# Shaping a minibinder against the immunity protein CdiI

The target is CdiI, a ribonuclease toxin immunity protein from an unclassified Massilia, and the binder is an 83-residue miniprotein. Every structure here is a computed model, and every binding outcome is a prediction drawn from such models.

Target sequence: MRKLSTIFKKFIGQNAVTQTKKVFESLNCHTDDEYQAKEFLNSMYSQGRFVRAIEGIVNREDIIVNDEYCLFPEPDLNEPIAHFEGVKFVAFDSELVISEAACSTIIDQACANYLRLHPEDTGEINAILQKRLF

Starting binder sequence: MSKEYLKIILMVAYKSVKRNIEKGTGEFMEVSKEEKKAIADFIKKVSKASGVNIEKLKKDDPNYEEKFKKFLEKYQEFLKEIK

This is the structural model for those sequences.
Amino acid sequence: MRKLSTIFKKFIGQNAVTQTKKVFESLNCHTDDEYQAKEFLNSMYSQGRFVRAIEGIVNREDIIVNDEYCLFPEPDLNEPIAHFEGVKFVAFDSELVISEAACSTIIDQACANYLRLHPEDTGEINAILQKRLF
Amino acid sequence: MSKEYLKIILMVAYKSVKRNIEKGTGEFMEVSKEEKKAIADFIKKVSKASGVNIEKLKKDDPNYEEKFKKFLEKYQEFLKEIK
């Protein structure tokens, strides 16, 4: 009886949970002030869009993918939504604005973690980061 | 689609138009077919009102800067009218 219960737990655990790799493991939305920026990059990674997203961000290009946004200010556009200082990350009804310096640090962390998972992309990531505007 | 979200995607499209003039690259936008149509319809409206077909405007046009500025000014006008 105990042996059968152990087998069921082992089987269910192996088949019921698909482990998905992330560039930021173990994020805590209650303690990480930059949670939404890191979760945005996890989302881009899970969708196979990480490298394109990094390239966009370091060039101050806006990103919209499946109702998730990374936005840069546009001072010459006379609209309140375009006026902020830093980088804005939006998901659903929540948003976070962080400094470009904080964003650049997150990008370094995300890229280091990405290259541990995908060392074959080192040349491409380094080329992107070498052209970084901030 | 909410009016707030519509303004966001049109703001990103505005920036994409500007960057294509400067870099020849665009913003990274993966949006629904309905959202793409809303952007295209808005750009057509701005093109008609400004008299500038932005999709055919080339950097070798002798009036490039004037036409581009005219398009962007009308774009902002219409964007403000979305309530």

In the starting model, the binder's first helix lies across the target's Ile64, Tyr69, Leu71, Leu77 and Ile81, near the acidic Asp62, Glu74, Asp76 and Glu79. A short binder strand pairs with the target strand running from Asp62 to Val65, and the third helix meets the target loop around Leu77. Each variant is built on, and compared with, the current lead, the best design up to that point.

## The first helix and its neighbors

The first variant is Tyr5Arg/Ala40Glu. Binder Tyr5, early in the first helix, rests against target Tyr69, while Ala40 in the second helix makes no steady contact. Predicted affinity increases, and this variant becomes the current lead. Arg5 forms a salt bridge with target Asp67 and hydrogen bonds to Tyr69 and the Asn66 backbone. Glu40 stays off the interface, so the arginine is the likelier contributor, though the two are not tested apart.

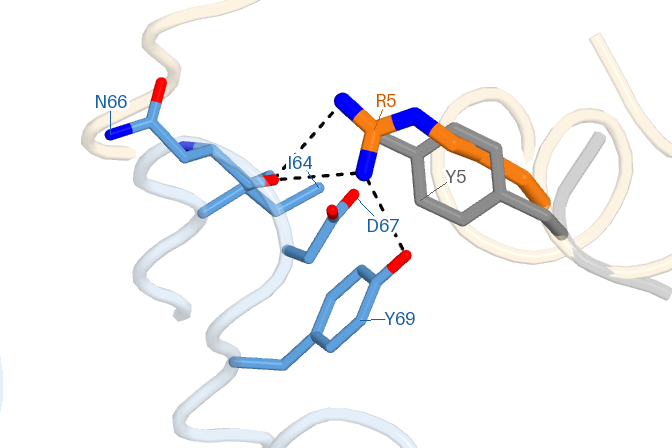
Tyr5Arg, with the old side chain in gray, the new one in orange, and target Ile64, Asn66, Asp67 and Tyr69 in blue. These views use one predicted model apiece and draw its polar contacts as dashes; some don't hold up in repeat predictions, and the text doesn't count them.

Met11Leu/Lys15Leu changes the middle of the helix. Met11 nestles among target Leu71, Leu77, Ile81 and Ala82. Lys15 lies against Glu74, forms a salt bridge with Asp62 and donates a hydrogen bond to the Phe72 backbone. The modelled interaction gets much weaker. Leu11 no longer reaches target Leu71 or Ala82, and Leu15 touches only Glu74. Lost reach and a nonpolar group among carboxylates could both be costly, even though binder Arg19 takes over the bonds to Asp62 and Phe72.

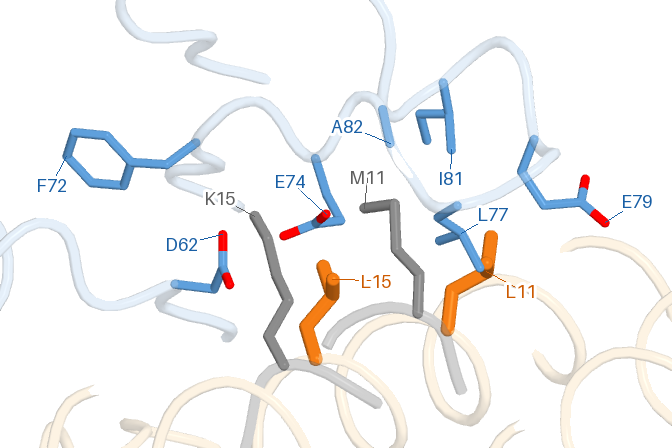
Met11Leu/Lys15Leu beside target Asp62, Phe72, Glu74, Leu77, Ile81 and Ala82.

In the third helix, Gln76Arg replaces a residue that touches target Leu77 and hydrogen bonds to the backbones of Asp76 and Asn78. It ranks about the same and is not kept. The arginine gains a salt bridge with target Asp76 but gives up the backbone bonds, plausibly an even trade.

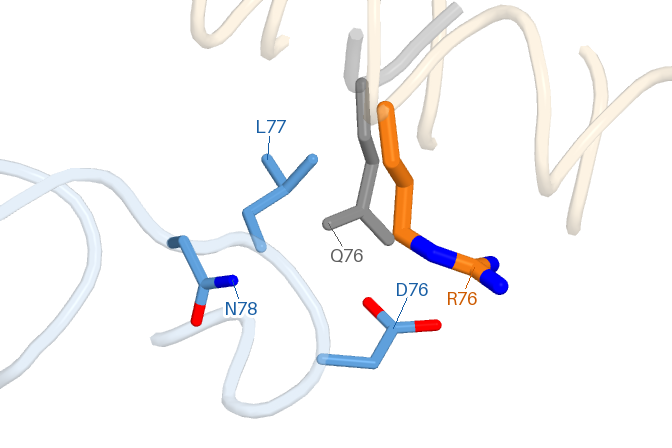
Gln76Arg next to target Asp76, Leu77 and Asn78.

Lys15His/Glu30Val alters the lysine at target Asp62 together with a strand glutamate that forms a salt bridge with target Arg49. Predicted affinity is essentially unchanged, and the lead stands. His15 still hydrogen bonds to Asp62, while Val30 keeps the strand pairing and leans on target Val65. A polar partner for Asp62 may be enough, and the Arg49 salt bridge appears dispensable in this combination.

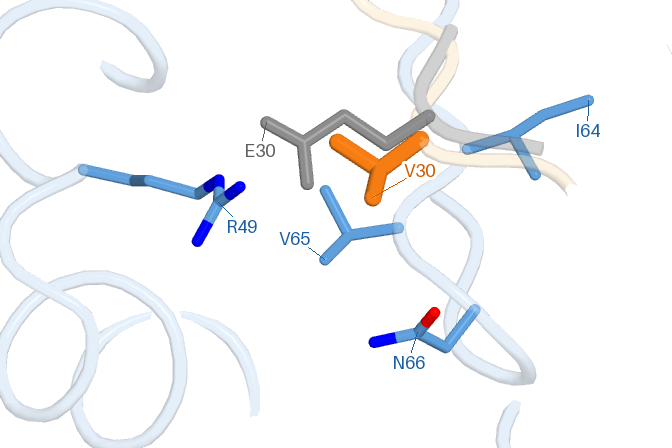
Glu30Val with target Arg49, Ile64, Val65 and Asn66.

Ile8Gly removes a first-helix side chain that sits on target Tyr69 and Ile81. This is predicted to destabilize the complex. Gly8 makes no steady contact, so the likely cost is lost hydrophobic burial, perhaps compounded by glycine's poor fit in a helix.

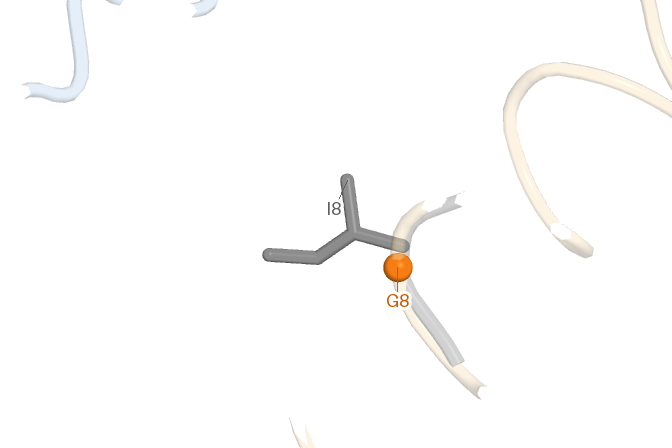
Ile8Gly, with the old binder laid onto the new pose and no target residue close enough to draw.

Arg5Gln/Ile8Leu varies the same isoleucine along with the arginine that bonds to target Asn66, Asp67 and Tyr69. The pair is computed to be unfavorable. Leu8 still covers target Tyr69 and Ile81, whereas Gln5 only grazes Asp67 and Tyr69. That points toward the loss of arginine's polar bonds, although leucine's different shape could also matter.

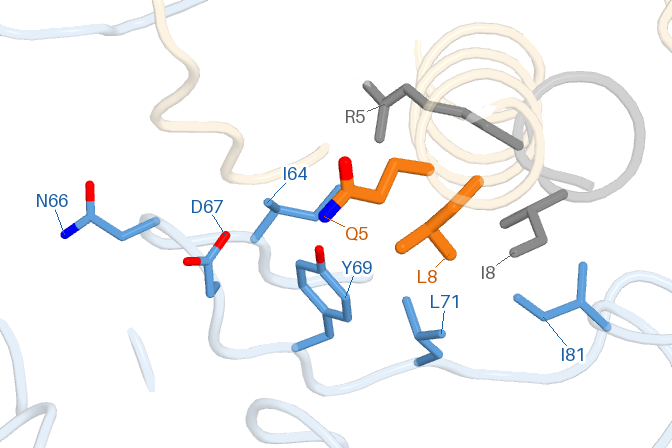
Arg5Gln/Ile8Leu near target Asn66, Asp67, Tyr69, Leu71 and Ile81.

## The second helix and the faces toward the acidic patch

Ala38Val enlarges a second-helix residue that has no steady contact with the target. The variant ranks better and becomes the current lead. Val38 makes no steady contact either, so direct interactions do not explain the gain. An effect on the binder's own packing is possible.

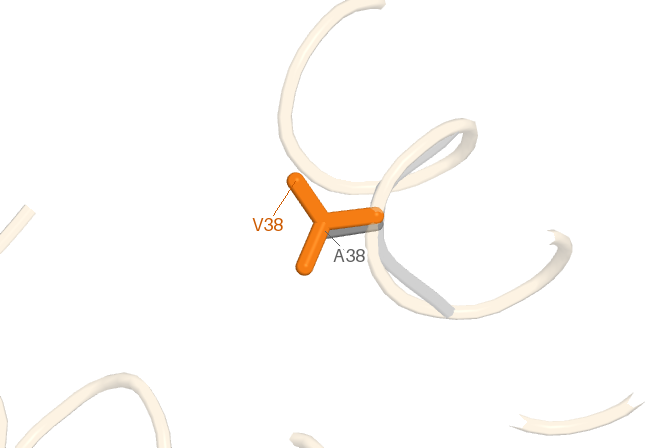
Ala38Val, with the old binder laid onto the new pose and no target residue near enough to show.

Lys15Ile/Leu79Ala replaces the lysine bonded to target Asp62 and Phe72, plus a third-helix leucine lying on target Leu77 and Glu79. Predicted affinity decreases sharply. Ile15 touches only Glu74 and Ala79 hardly reaches Glu79. The salt bridge from binder Lys7 to target Glu79 also disappears. As with leucine, a nonpolar residue at 15 cannot satisfy Asp62, but the lost packing at 79 may share the blame.

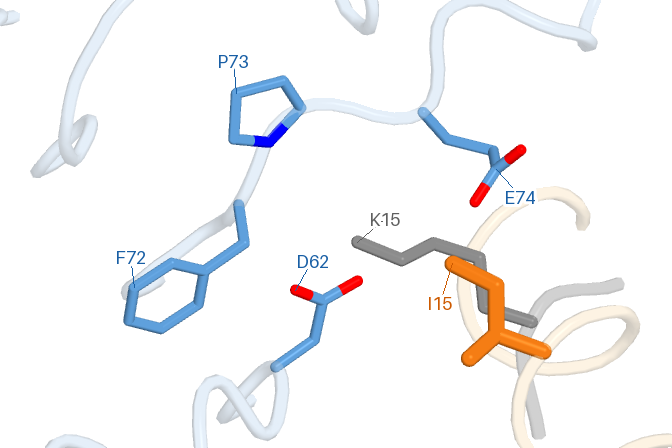
Lys15Ile facing target Asp62, Phe72, Pro73 and Glu74.

Lys15Ala/Met29Ser pairs another replacement of that lysine with a strand mutation. In the current lead, Met29 contacts target Phe8 and Ile64 and pairs with the Lys9 backbone. The modelled interaction gets weaker. Ala15 keeps only the Glu74 contact, Ser29 has no steady partner, and the binder shifts on the target. Either loss could be responsible, though every nonpolar replacement at 15 so far belongs to a poorer variant.

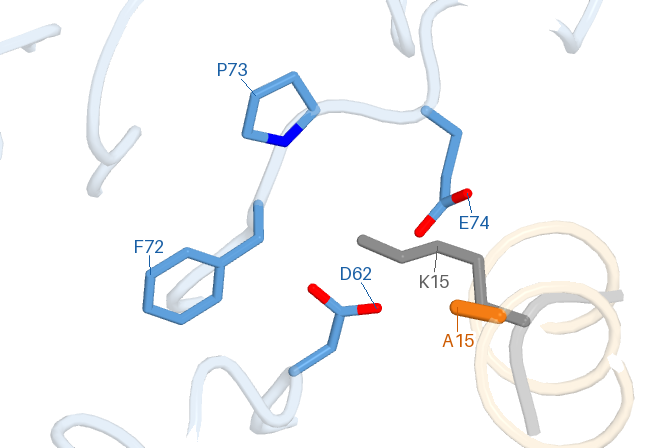
Lys15Ala with target Asp62, Phe72, Pro73 and Glu74.

## The strand and the surrounding loops

Arg19Glu/Asn20Phe sits where the first helix ends. Arg19 lies along target Glu61 and hydrogen bonds to the Arg60 backbone, while Asn20 bonds to target Thr6 and touches Met1 and Ile7. The combination is computed to be strongly unfavorable. Glu19 has no steady contact, and Phe20 spreads over target Arg2, Lys3, Leu4 and Ile7 without the Thr6 bonds. Binder Phe28 also loses its backbone pairing with Asp62. Reversing a charge beside target Glu61 is a plausible cause, but the bulky phenylalanine may contribute.

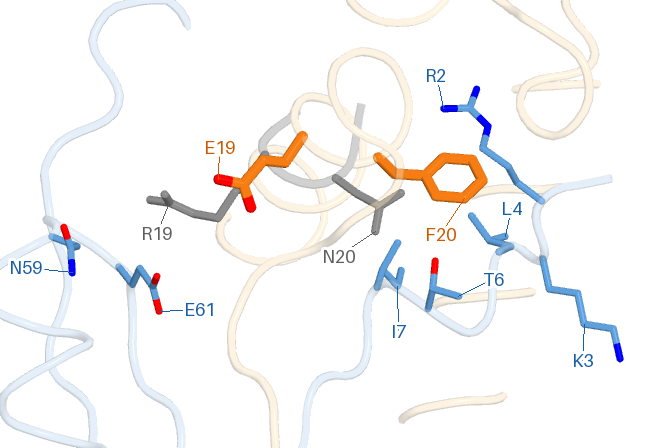
Arg19Glu/Asn20Phe near target Arg2, Lys3, Leu4, Thr6, Ile7 and Glu61.

Ile9Leu/Phe28Tyr makes two conservative changes. Ile9, in the first helix, touches target Ile64. Phe28 pairs with the backbones of target Asp62 and Ile64, its ring among Lys9, Lys10, Phe11, Gly56, Glu61 and Ile63. The variant is predicted to stabilize the complex and becomes the current lead. Leu9 stays on Ile64, and Tyr28 keeps the pairing while resting against target Lys9, Phe11 and Arg52. Binder Glu30 adds a backbone bond to Asn66. A slightly longer strand pairing may help, but neither mutation can be credited alone.

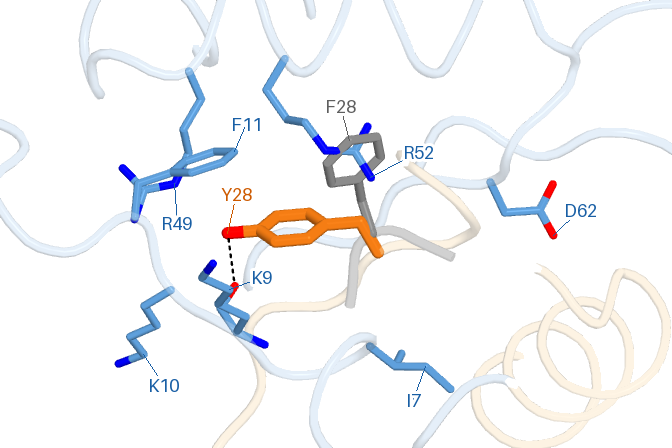
Phe28Tyr among target Lys9, Lys10, Phe11, Arg49, Arg52 and Asp62.

Lys58Asp reverses the charge of a loop residue with no steady target contact. The ranking barely moves, and the mutation is dropped. Asp58 also stays clear of the target, which probably explains the tolerance.

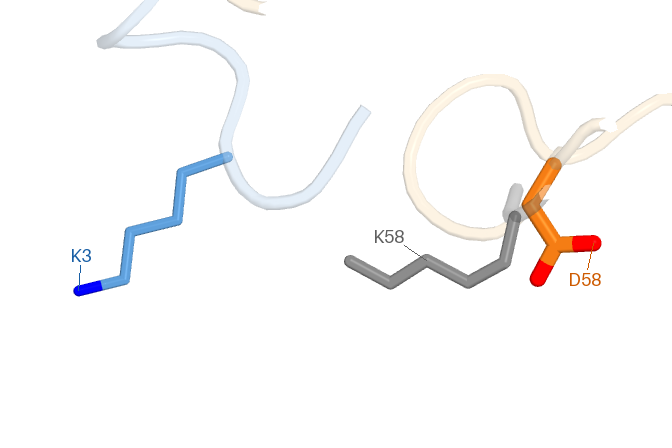
Lys58Asp with target Lys3.

Arg5Met/Gly26Asn changes the arginine at target Asp67 and a loop glycine whose backbone bonds to target Arg52 and Glu61. Predicted affinity decreases. Met5 keeps only nonpolar contact with Tyr69, and Asn26 merely brushes target Ile7 and Glu61. The result fits a preference for arginine at 5, though the loop may also need glycine's flexibility.

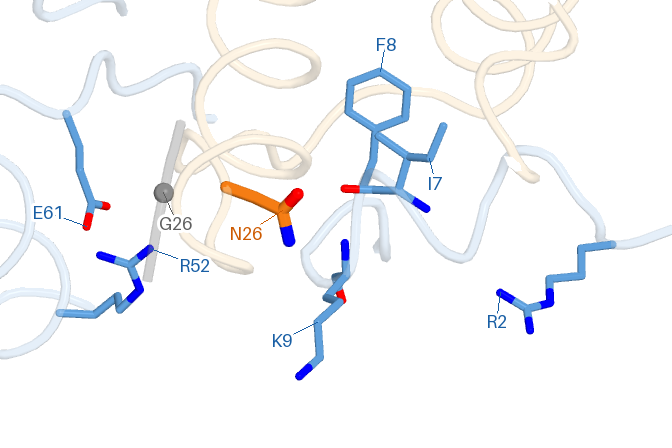
Gly26Asn near target Ile7, Phe8, Lys9, Arg52 and Glu61.

Ile8Val/Tyr28Phe trims the isoleucine on target Tyr69, Leu71 and Ile81, and removes the hydroxyl from the ring beside target Lys9, Phe11 and Arg52. It is computed to be neutral, so the lead is retained. Val8 loses Ile81 but holds the other two, while Phe28 keeps the strand pairing and adds target Lys10 and Ile63. Unless the effects cancel, a smaller hydrophobe suffices at 8 and the hydroxyl at 28 matters little.

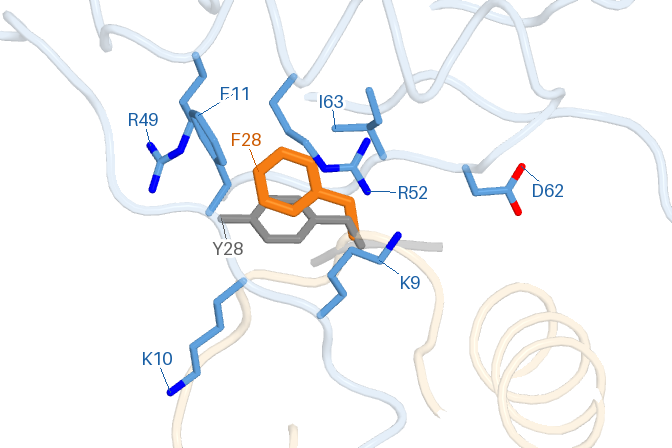
Tyr28Phe among target Lys9, Lys10, Phe11, Arg52, Asp62 and Ile63.

Glu27Asn neutralizes a loop residue that lies close to the like-charged target Asp62 and bonds through its backbone to Arg2. The modelled interaction is about as strong as before, and the lead stays. Asn27 hydrogen bonds to the backbones of target Asp62 and Lys9, but the Arg2 bond is gone. The apparent charge clash may have cost little.

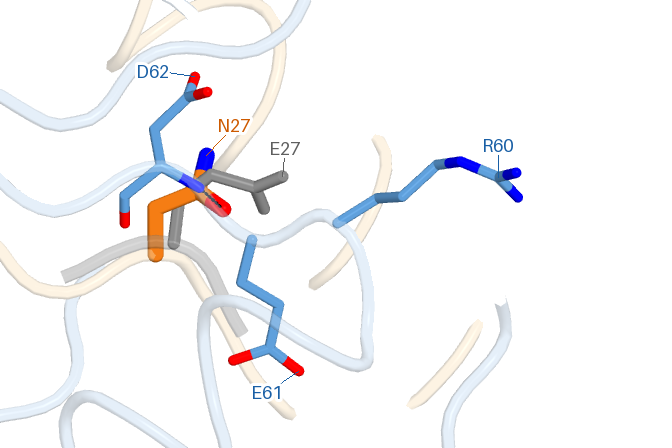
Glu27Asn beside target Arg60, Glu61 and Asp62.

Glu27Asp/Glu30Gly shortens that same glutamate and removes the side chain of Glu30, which contacts target Lys10, Arg49 and Val65 while its backbone pairs with Ile64 and Asn66. This variant ranks worse. The pose shifts, Asp27 forms salt bridges with target Arg49 and Arg52, and Gly30 only skims Asn66. Binder residues 27 and 29 now pair with Ile64, suggesting that the strand has slipped. Since valine at 30 was tolerated without a salt bridge, glycine's weak strand preference is a likelier cause than lost charge, though Asp27 may also pull the strand along.

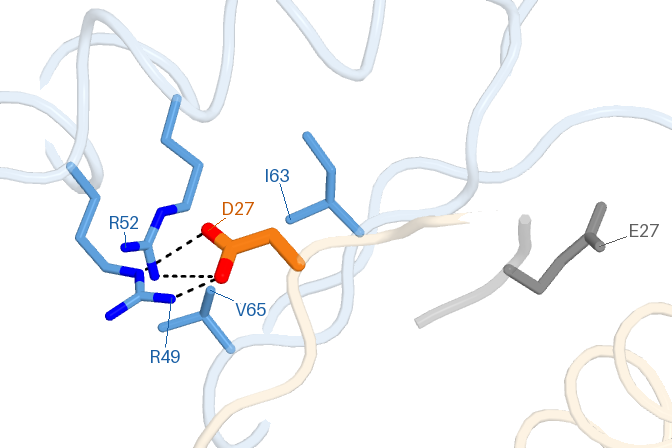
Glu27Asp, with the old binder laid onto the new pose, near target Arg49, Arg52, Ile63 and Val65.

## The interface as a whole

The best design carries Tyr5Arg/Ile9Leu/Phe28Tyr/Ala38Val/Ala40Glu. It ranks far better than the starting binder, and its interface is predicted with confidence.

Final binder sequence: MSKERLKILLMVAYKSVKRNIEKGTGEYMEVSKEEKKVIEDFIKKVSKASGVNIEKLKKDDPNYEEKFKKFLEKYQEFLKEIK

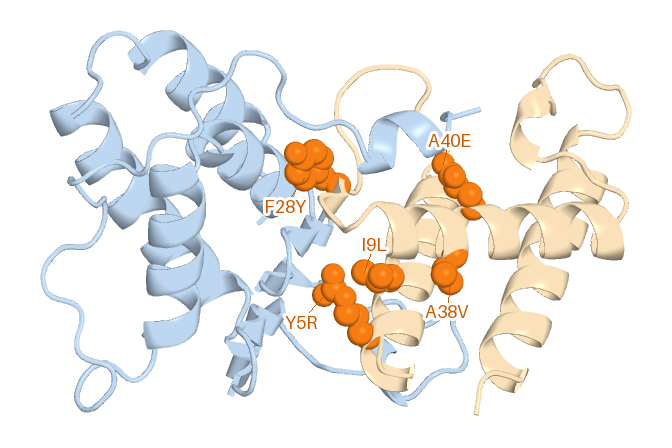
The final complex, with the target pale blue, the binder pale orange, and side chains that differ from the start as orange spheres.

The predictions favor a first helix that combines hydrophobic packing with positive charge. Binder positions 8, 9, 11 and 12 cover the target's Ile64, Tyr69, Leu71, Leu77 and Ile81, with isoleucine or valine suiting 8 and methionine giving reach at 11. Around them, the models favor arginine at 5 for target Asp67, lysine or perhaps histidine at 15 for Asp62, and arginine at 19 beside Glu61. Most of these preferences are inferred from paired mutations.

They also favor an intact strand pairing along target residues 62 to 66, with glycine at binder 26, an aromatic ring at 28, methionine at 29 and glutamate or valine at 30. Leucine is worth keeping at 79, and valine at 38 is predicted to help without touching the target. The changes to avoid, on these models, are glycine at 8 or 30, nonpolar residues at 15 and an acid at 19. A new salt bridge brings no assured gain in predicted affinity when it replaces backbone hydrogen bonds or comes with a displaced strand.